An arginine in a short loop between helices sat at the center of this binding site, with acidic residues to one side and a partly nonpolar helix face to the other. The target was a helix-turn-helix DNA binding domain protein, and the binder was an antibody Fv.

Target sequence: MATTKPAEVDTVLVSCDALAAYMEDGRFSVRSLARAVEVILVRDWVAGRPRPTCSSASIGHLRSGARRRCRRDRARAIEEALGATSGSLFRMKVRPDDWYLANAA

Starting design: VH: QVQLQQPGAELVKPGASVKLSCKASGYFSPKDTINWVKQRPGQGLEWIGNVYTRFGVENYNEKFKNKATLTVDTSSSTAYMQLSSLTSDDSAFYYCVRLYGPHVEYWGQGTLVTVSA VL: EIVMTQAAPSVPVTPGESVSISCRSSKSLLGYTGYNSLNWFLQRPGQSPQLLIYRASNRASGVPDRFSGSGSETAFTLRTSRVEAEDVGVYYCMQDTADDGTFGSGTKLELK

Modelled complex:
């Protein structure tokens, strides 16, 4: 029985090209977007937990399409930093079981 | 309508610091940056750095990393640049530039900094 | 570090002529979405710089249609047809990739 890790990634990037377009319109680099995202995450940070971070590499992998999964809090922070409508760049990940049921009809 | 207001001139002594202000009209959005540009009289433009005004995220030209410090006060819609350890090489016009997206920009009138013993 | 090169420090012109100003970058300015992060500015005597062209080929609001930009990646050209007296000044190219901004050295457009 293979255990699936807890869903640390709540969302999936819909389009890396759309992310890149929002970044270019806002003149964000991977570095400056990562810093802006970190500011937002720290704003919502709960005392007693490790301080949240966001690396340039994490943003770069999303923009290039090398990675599409993203934790919900980071995905929302990216959308906020870019001025995008919540949910427009990242959508909730459909779990395999839920996907099968939704598409069996 | 003036979008950015800068003081016209600052006379300072060598070795001192100066803090230049740039007051924006209106409200900052997530995409607004305030950029700073140096121009010595009769010479070209040099980009110093910028700040993403809603988040306080700064980027610096490496040449100015140890000369300039950029800050923003969002409550007053004012950006600041502090220049430290002033020398005659720092005598120049300093423009602030508000950028929003790829095609919207506003230039301040510039502040003439004169470093004189 | 991206170096922006404007090989001509000045270009003398007669009113009514067409003129082109060149700019080269040491690295490609082509972005992920296919746009080049290259801007052109005009600084008239005694004035702040004015944006003419953004993303290599788009005229800024209020800029006369006699100005046009072209080029991609590392080589860019600003062209103005039928030069007028108000076009006198220094033209700067600038790259503005997100973490960095760099001006070219400028090209002065002078009346003969």
């Amino acid at each position: 029985m293979a255990t699936t890790k807890p869903a640390e990634v709540d969302t999936v990037l819909v389009s890396c090209d759309a992310l890149a377009a929002y970044m270019e319109d806002g003149r964000f680099s991977v570095r400056s977007l990562a810093r802006a995202v970190e500011v937002i995450l720290v704003r919502d940070w709960v005392a007693g937990r490790p301080r949240p971070t966001c690396s340039s590499a994490s943003i770069g992998h999303l923009r290039s399409g090398a990675r599409r999964r993203c934790r919900r809090d980071r995905a929302r922070a990216i959308e906020e930093a870019l001025g995008a409508t919540s949910g427009s760049l990242f959508r909730m990940k459909v779990r395999p079981d839920d996907w099968y049921l939704a598409n069996a009809a | 309508q003036v979008q950015l207001q800068q003081p016209g001139a600052e006379l300072v002594k060598p070795g001192a610091s100066v803090k230049l202000s740039c007051k924006a009209s209106g409200y900052f959005s997530p995409k607004d940056t305030i950029n700073w540009v140096k121009q010595r009289p009769g010479q070209g433009l040099e980009w110093i750095g910028n700040v993403y005004t809603r988040f306080g995220v700064e980027n610096y030209n490496e040449k100015f990393k140890n000369k300039a410090t950029l800050t923003v006060d969002t409550s007053s819609s004012t950006a600041y640049m502090q220049l430290s350890s002033l020398t005659s090489d720092d005598s120049a016009f300093y423009y602030c530039v508000r950028l929003y997206g790829p095609h919207v920009e506003y230039w301040g009138q510039g502040t003439l900094v004169t470093v004189s013993a | 570090e991206i170096v922006m090169t404007q090989a001509a420090p000045s270009v003398p012109v007669t009113p009514g002529e067409s003129v082109s100003i060149s700019c080269r970058s040491s690295k490609s300015l082509l972005g992920y979405t296919g746009y080049n992060s290259l801007n052109w500015f005009l600084q008239r005597p005694g004035q702040s710089p004015q944006l003419l062209i953004y993303r290599a080929s788009n005229r800024a609001s209020g800029v006369p249609d006699r100005f046009s930009g072209s080029g991609s990646e590392t080589a860019f050209t600003l062209r103005t047809s039928r030069v007028e007296a108000e076009d006198v000044g220094v033209y700067y190219c600038m790259q503005d990739t997100a973490d960095d901004g760099t001006f070219g050295s400028g090209t002065k457009l002078e009346l003969k």

No experiment lies behind this account: every structure and every verdict on binding was computed. H: and L: mark the binder's heavy and light chains, numbered sequentially along each, and residues without a prefix belong to the target.

In the starting model, that arginine, Arg27, formed a salt bridge with L:Asp96 and met the H3 loop. The H2 loop covered the helix face from Ser32 to Ile40, while L1 lay over Ala20 and Glu24.

## Trial 1: H3, L1 and L3

The swaps were H:Leu99 to Tyr, L:Gly31 to Tyr and L:Ala98 to Val. The leucine had rested against Arg27, the glycine had grazed Glu24, and the alanine had lain against Phe28 and Ser29.

Carrying these swaps, the binder was predicted to bind far more weakly than the starting design. The model could not place it reliably. All three side chains grew, so crowding was a possible cause.

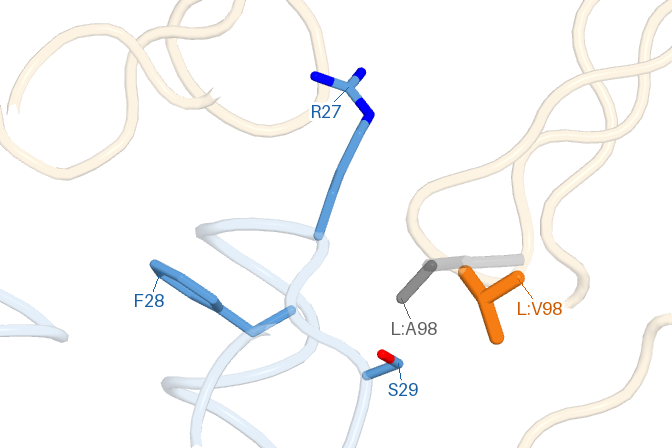
L:Ala98 to Val near Arg27, Phe28 and Ser29, with the old side chain gray, the new one orange and target residues blue. The close-ups each come from a single predicted structure, whose polar contacts are dashed; the text follows the consensus of the predictions, so the two can differ.

## Trial 2: H2, H3 and L1

This trial combined H:Phe55 to Arg, H:Leu99 to Tyr and L:Thr33 to Ser. The phenylalanine had covered Ala36, Ile40 and Ala81, the leucine had met Arg27, and the threonine had touched Ala20 and Ala21 while hydrogen bonding to Glu24.

Per the model, the combination probably lowered affinity greatly. Again no dependable structure emerged. A charge would be expected to suit that nonpolar patch poorly, although H:Tyr99, shared with trial 1, was also a suspect.

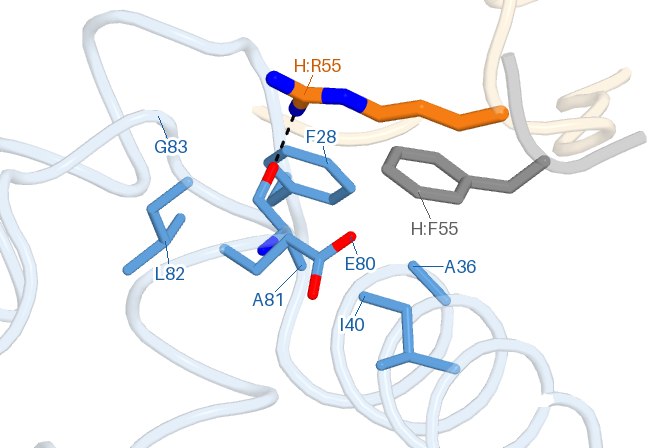
H:Phe55 to Arg near Ala36, Ile40 and Ala81.

## Trial 3: L3 alone

The only swap was L:Ala98 to Gly, removing the methyl group that had contacted Phe28 and Ser29.

Predicted affinity increased, and this became the best design so far. The glycine merely brushed Arg27, so its own contacts did not explain the gain. Less bulk or a freer backbone may have let L3 settle more comfortably against the target loop.

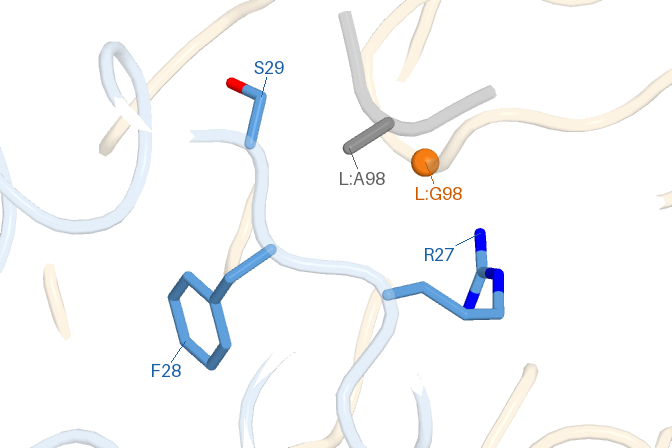
L:Ala98 to Gly beside Arg27, Phe28 and Ser29.

## Trial 4: H1 and L2

H:Thr33 to Ser was paired with L:Arg55 to Thr. In the best design so far, the threonine hydrogen bonded to Arg27, and the arginine lay just within reach of Glu24 and Asp25.

Relative to that design, computed binding deteriorated sharply. Neither new residue kept a lasting contact, although the H3 backbone gained hydrogen bonds to Arg27. Losing the threonine's bond, the positive charge near the acidic pair, or both could have been responsible.

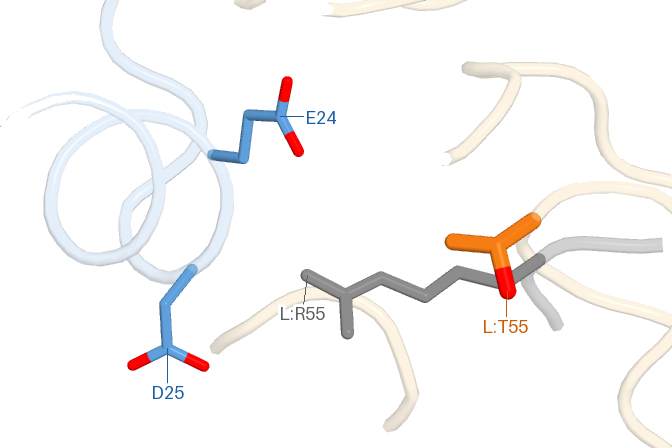
L:Arg55 to Thr near Glu24 and Asp25.

## Trial 5: L1 and L3

The swaps were L:Tyr32 to Ala, L:Tyr35 to Lys and L:Gly101 to Asp. L:Tyr32 had lain against Ala20 and Arg63, its backbone hydrogen bonding to Glu24. L:Tyr35 had skimmed Glu24, and the glycine had no regular partner.

Following these swaps, the modelled complex showed severely impaired binding. The alanine only grazed Arg63, the lysine only grazed Glu24, and the aspartate stayed clear of the target. Removal of the broad L:Tyr32 ring was a plausible contributor.

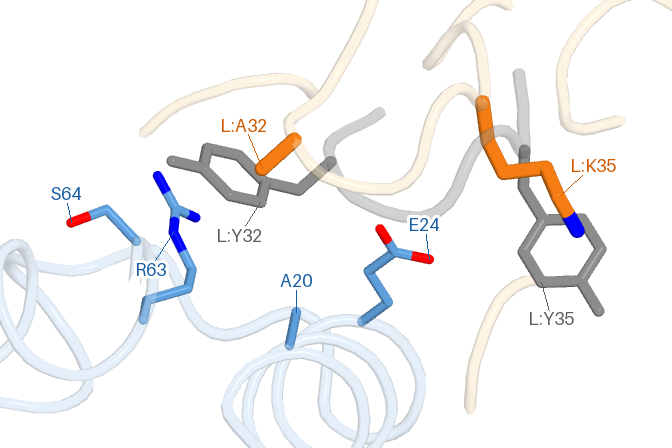
L:Tyr32 to Ala and L:Tyr35 to Lys near Ala20, Glu24, Arg63 and Ser64.

## Trial 6: Two glycines and an aspartate

This trial made H:Gly101 to Ser, L:Gly31 to Ser and L:Asp99 to Glu. The heavy-chain glycine had lightly touched Asp25 and Arg27, and the light-chain one Glu24. The aspartate had a hydrogen bond to Ser29 and a salt bridge with Arg31.

Of the two designs, the better predicted binder was by far the best design so far. H:Ser101 brushed Arg27 and L:Ser31 gained a hydrogen bond to Glu24. The glutamate kept the salt bridge but lost Ser29, suggesting that length mattered here as well as charge.

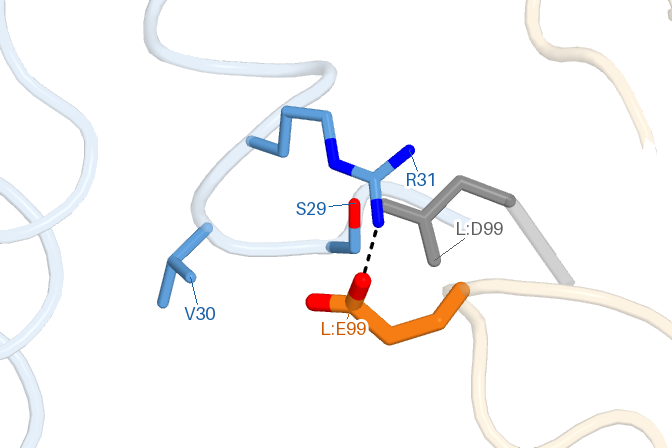
L:Asp99 to Glu near Ser29 and Arg31, with the old binder laid onto the new pose.

## Trial 7: Two glutamines

H:Asn59 to Gln came with L:Asp99 to Gln. The asparagine had hydrogen bonded to Arg31, and the aspartate had engaged Ser29 and Arg31.

Carrying both, the binder was expected to bind less well than the best design so far. H:Gln59 found hydrogen bonds to Ser29, Ser32 and the Arg27 backbone, while L:Gln99 simply leaned on Ser29. Both had let go of Arg31, which the new bonds apparently could not offset.

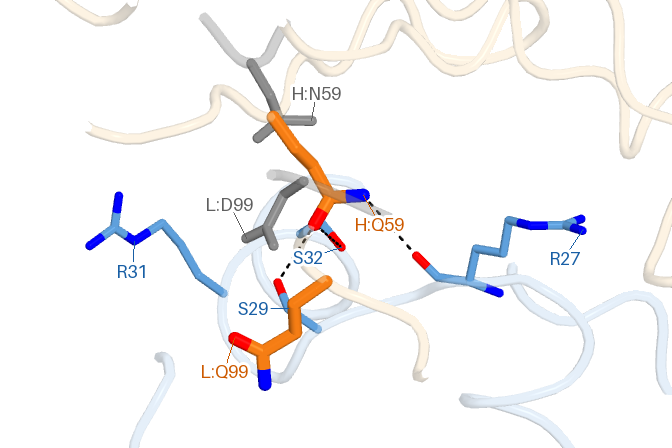
H:Asn59 to Gln and L:Asp99 to Gln near Arg27, Ser29, Arg31 and Ser32.

## Trial 8: L3 away from the interface

L:Gly101 to Asp was tested alone, at a position with no persistent target contact.

Per the model, it probably lowered affinity relative to the best design so far. The aspartate made no contact either, yet H:Lys31 lost its salt bridge with Asp25. The effect seemed indirect, perhaps through the shape of L3.

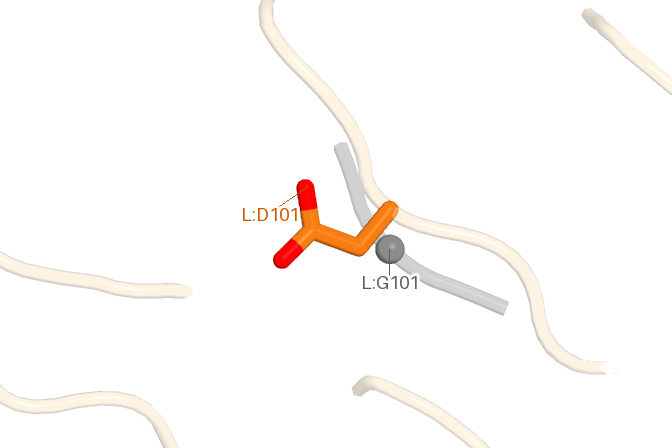
L:Gly101 to Asp, with no target residue close enough to be drawn.

## Trial 9: H1 alone

H:Thr33 to Val replaced the hydroxyl that had hydrogen bonded to Arg27 with a methyl group.

Predicted affinity decreased against the best design so far. The valine only skimmed Gly26, and a new salt bridge between H:Arg54 and Glu80 did not compensate. Since serine had also lost the bond to Arg27, threonine probably supplied both a hydroxyl and the branched shape to aim it.

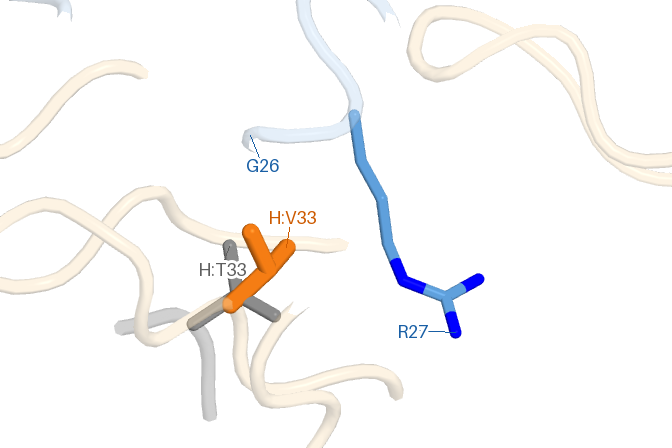
H:Thr33 to Val beside Gly26 and Arg27.

## Trial 10: H2 alone

The swap was H:Tyr52 to Val. The tyrosine had lain against Phe28 and Ser32 and hydrogen bonded to the Arg27 backbone.

Relative to the best design so far, computed binding deteriorated steeply. The valine reached only Phe28, and the binder shifted, losing contacts with Arg31, Arg63 and Ala20 despite new salt bridges elsewhere. The large ring probably helped seat the whole Fv.

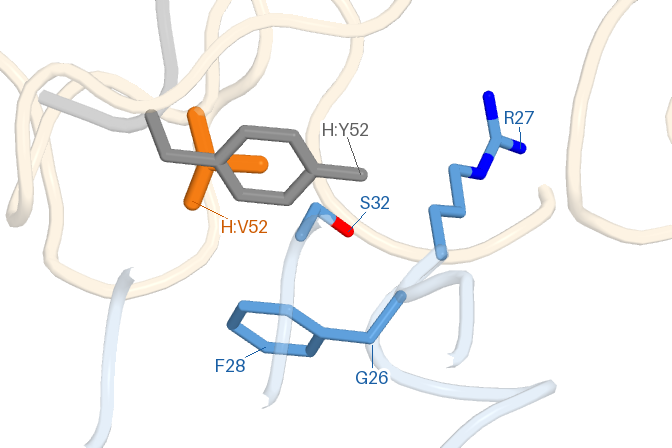
H:Tyr52 to Val near Arg27, Phe28 and Ser32.

## Trial 11: H2, H3 and L2

The swaps were H:Tyr52 to Asn, H:Gly101 to Asn and L:Arg55 to Lys. The tyrosine had engaged Arg27, Phe28 and Ser32. The glycine had grazed Asp25 and Arg27, and the arginine Glu24 and Asp25.

Following these swaps, the complex showed impaired predicted binding compared with the best design so far. H:Asn52 scarcely reached Phe28, and the other two lost touch with the target. Contacts with Ala20 and Arg63 vanished as in trial 10, consistent with a need for the ring.

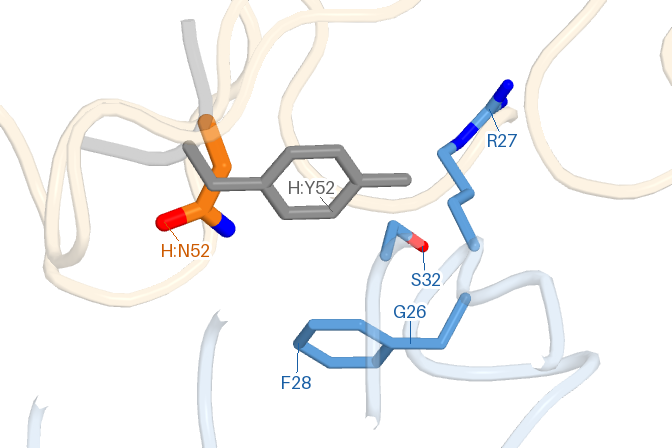
H:Tyr52 to Asn near Arg27, Phe28 and Ser32.

## Trial 12: Two leucines

H:Phe55 to Leu accompanied H:Pro102 to Leu. The phenylalanine had spanned Ala36, Val39, Ile40 and Ala81, and the proline had rested on Asp25.

Of this variant and the best design so far, the model strongly preferred the latter. H:Leu55 retained only Ile40 and Ala81. H:Leu102 kept Asp25 and added a backbone hydrogen bond to Arg27. Thinner coverage of the nonpolar patch or the loss of proline's rigidity might explain the result.

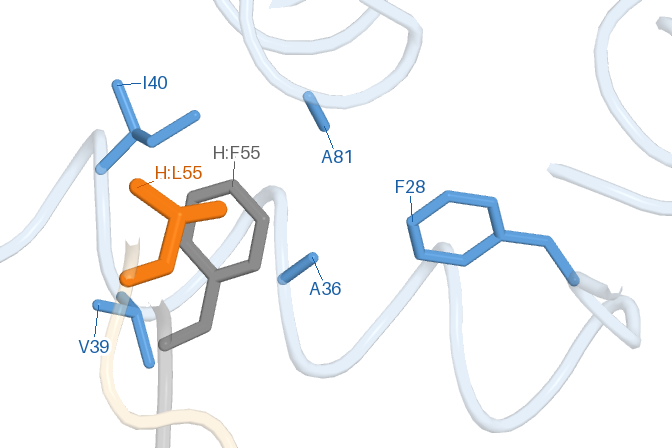
H:Phe55 to Leu near Ala36, Val39, Ile40 and Ala81.

## Trial 13: A threonine in each chain

The swaps were H:Thr33 to Asn and L:Thr33 to Leu. The first threonine had hydrogen bonded to Arg27. The second had touched Ala20 and bonded to Glu24 through both backbone and side chain.

Carrying this pair, the binder was predicted to be much weaker than the best design so far. The asparagine only brushed Arg27, and the leucine fitted against Ala20, Ala21 and Glu24 without hydrogen bonds. Those charged target residues were probably left less well satisfied.

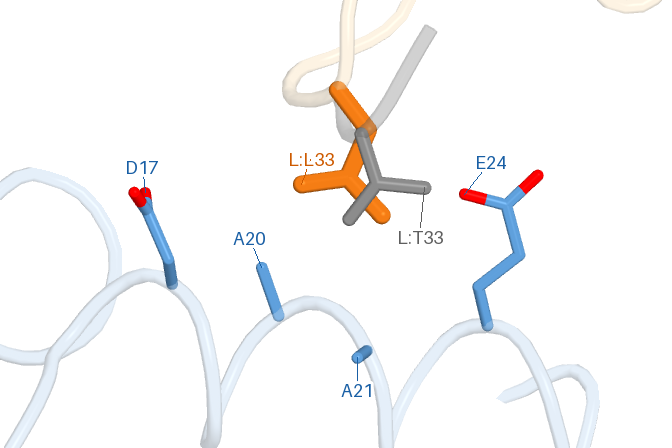
L:Thr33 to Leu near Ala20, Ala21 and Glu24.

## Trial 14: H3 and L1

H:Leu99 to Trp was combined with L:Tyr35 to Lys. The leucine had lain against Arg27, and the tyrosine had made glancing contact with Glu24.

Per the model, the pair probably boosted affinity, and it was carried forward as the best design so far. The tryptophan rested against Arg27 and the lysine against Glu24. An indole offers arginine a broad face, and lysine complements an acid. Neither could take sole credit, since aromatic H:Tyr99 and this same lysine had each appeared in losing combinations.

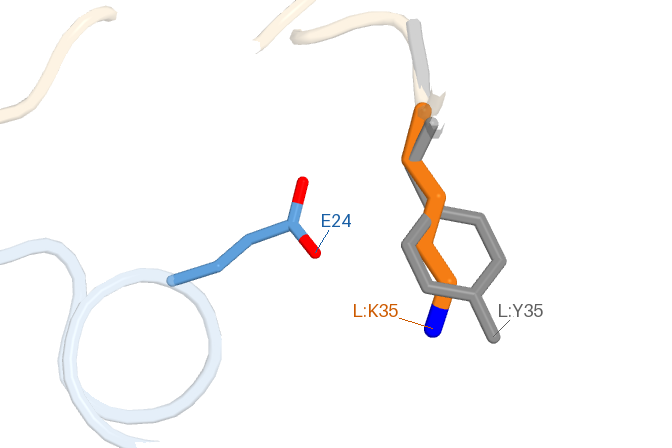
L:Tyr35 to Lys beside Glu24.

## Trial 15: H2, H3 and L1 revisited

The swaps were H:Tyr52 to Phe, H:Gly101 to Pro and L:Lys35 to Thr. The tyrosine had contacted Arg27, Phe28 and Ser32, with a hydrogen bond to the Arg27 backbone. The glycine had skimmed Asp25 and Arg27, and the lysine had met Glu24.

Predicted affinity decreased against the best design so far. The phenylalanine kept Phe28 and Ser32, the proline met Gly26, and the threonine hardly reached Glu24. The lost hydroxyl, a stiffer H3 or the missing charge could each have contributed.

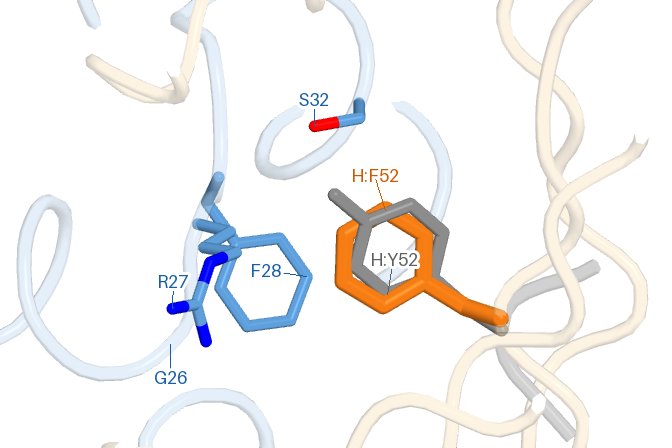
H:Tyr52 to Phe near Gly26, Arg27, Phe28 and Ser32.

## Trial 16: Three changes of charge

This trial made H:Asn35 to Asp, L:Thr33 to Lys and L:Asp99 to Gly. The asparagine had grazed Arg27, the threonine had engaged Ala20 and Glu24, and the aspartate had held Ser29 and Arg31.

Relative to the best design so far, modelled binding deteriorated greatly. H:Asp35 formed a salt bridge with Arg27, and L:Gly99 bonded to that residue's backbone, but L:Lys33 had no lasting partner. Extra bonds at the center apparently could not replace those lost on both flanks.

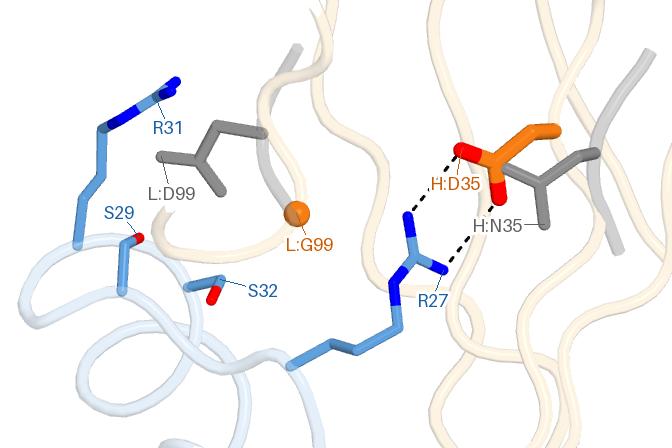
L:Asp99 to Gly and H:Asn35 to Asp near Arg27, Ser29 and Arg31.

## Trial 17: H2 and L1

The swaps were H:Tyr52 to Phe, L:Gly31 to Leu and L:Asn36 to Leu. The tyrosine had contacted Arg27, Phe28 and Ser32 and bonded to the Arg27 backbone. Neither light-chain residue had consistently touched the target.

Following these swaps, the complex showed improved predicted binding and became the best design so far. The phenylalanine kept the ring's contacts without the hydrogen bond, L:Leu31 settled against Glu24, and L:Leu36 remained out of contact. The hydroxyl therefore seemed dispensable here. Added L1 packing may have helped, although no swap was isolated.

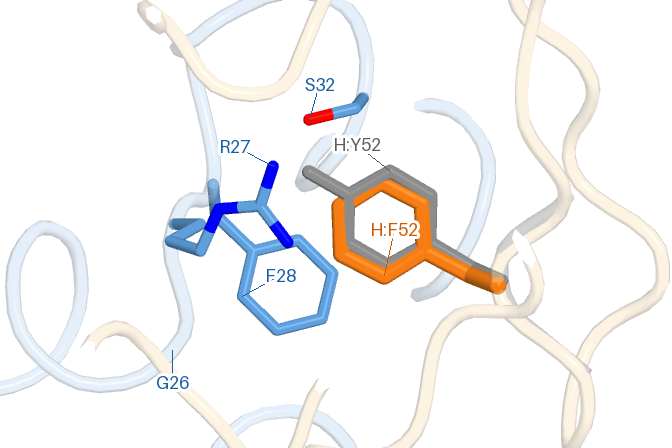
H:Tyr52 to Phe beside Arg27, Phe28 and Ser32.

## Trial 18: Two basic side chains

H:Asn35 to Lys came with H:Gly101 to Arg. Both old residues had lightly touched Arg27, and the glycine also Asp25.

Of this variant and the best design so far, the variant was much the weaker predicted binder. The lysine put its positive charge beside Arg27, where repulsion was likely. The arginine lay against Asp25 and Gly26 and bonded to the Leu82 backbone, while H:Lys31 lost its salt bridge with Asp25.

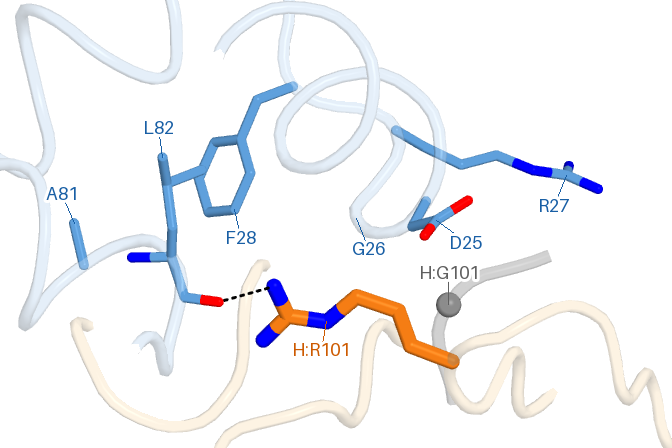
H:Gly101 to Arg near Asp25, Gly26, Arg27 and Leu82.

## What the target wants

The best design overall came from trial 17, with a confidently modelled interface and far better predicted binding than the start. It carried L:Ala98 to Gly, H:Leu99 to Trp, L:Tyr35 to Lys, H:Tyr52 to Phe, L:Gly31 to Leu and L:Asn36 to Leu.

Final design: VH: QVQLQQPGAELVKPGASVKLSCKASGYFSPKDTINWVKQRPGQGLEWIGNVFTRFGVENYNEKFKNKATLTVDTSSSTAYMQLSSLTSDDSAFYYCVRWYGPHVEYWGQGTLVTVSA VL: EIVMTQAAPSVPVTPGESVSISCRSSKSLLLYTGKLSLNWFLQRPGQSPQLLIYRASNRASGVPDRFSGSGSETAFTLRTSRVEAEDVGVYYCMQDTGDDGTFGSGTKLELK

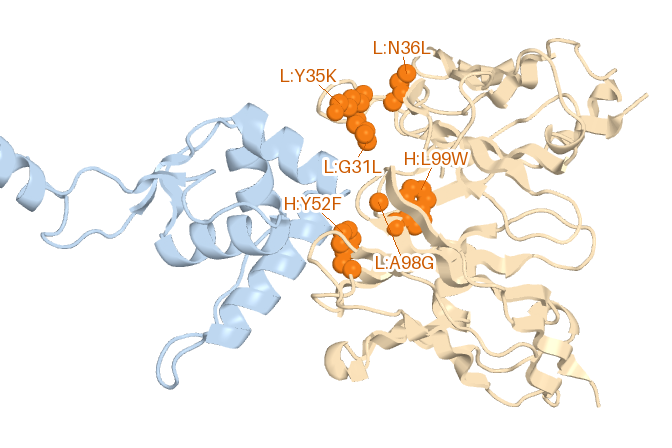
The final complex, with the target pale blue, the binder pale orange and side chains that differ from the start as orange spheres.

The predictions favored surrounding Arg27 with rings at H:52 and H:99, a threonine hydroxyl at H:33 and an acid at L:96, with glycine nearby at L:98. On the helix side, they favored H:Phe55 over Ala36, Ile40 and Ala81, and the short polar H:Asn59 and L:Asp99 for Arg31 and Ser29. On the acidic side, the preferred design offered H:Lys31 to Asp25 and L:Leu31, L:Thr33, L:Lys35 and L:Arg55 to Glu24, while L:Tyr32 covered Ala20 and Arg63.

The predictions argued against shrinking the interface rings, replacing either Thr33 or either Gly101, and placing a positive charge beside Arg27, although much of that evidence came from combined swaps. New hydrogen bonds and salt bridges were not enough when established contacts were lost.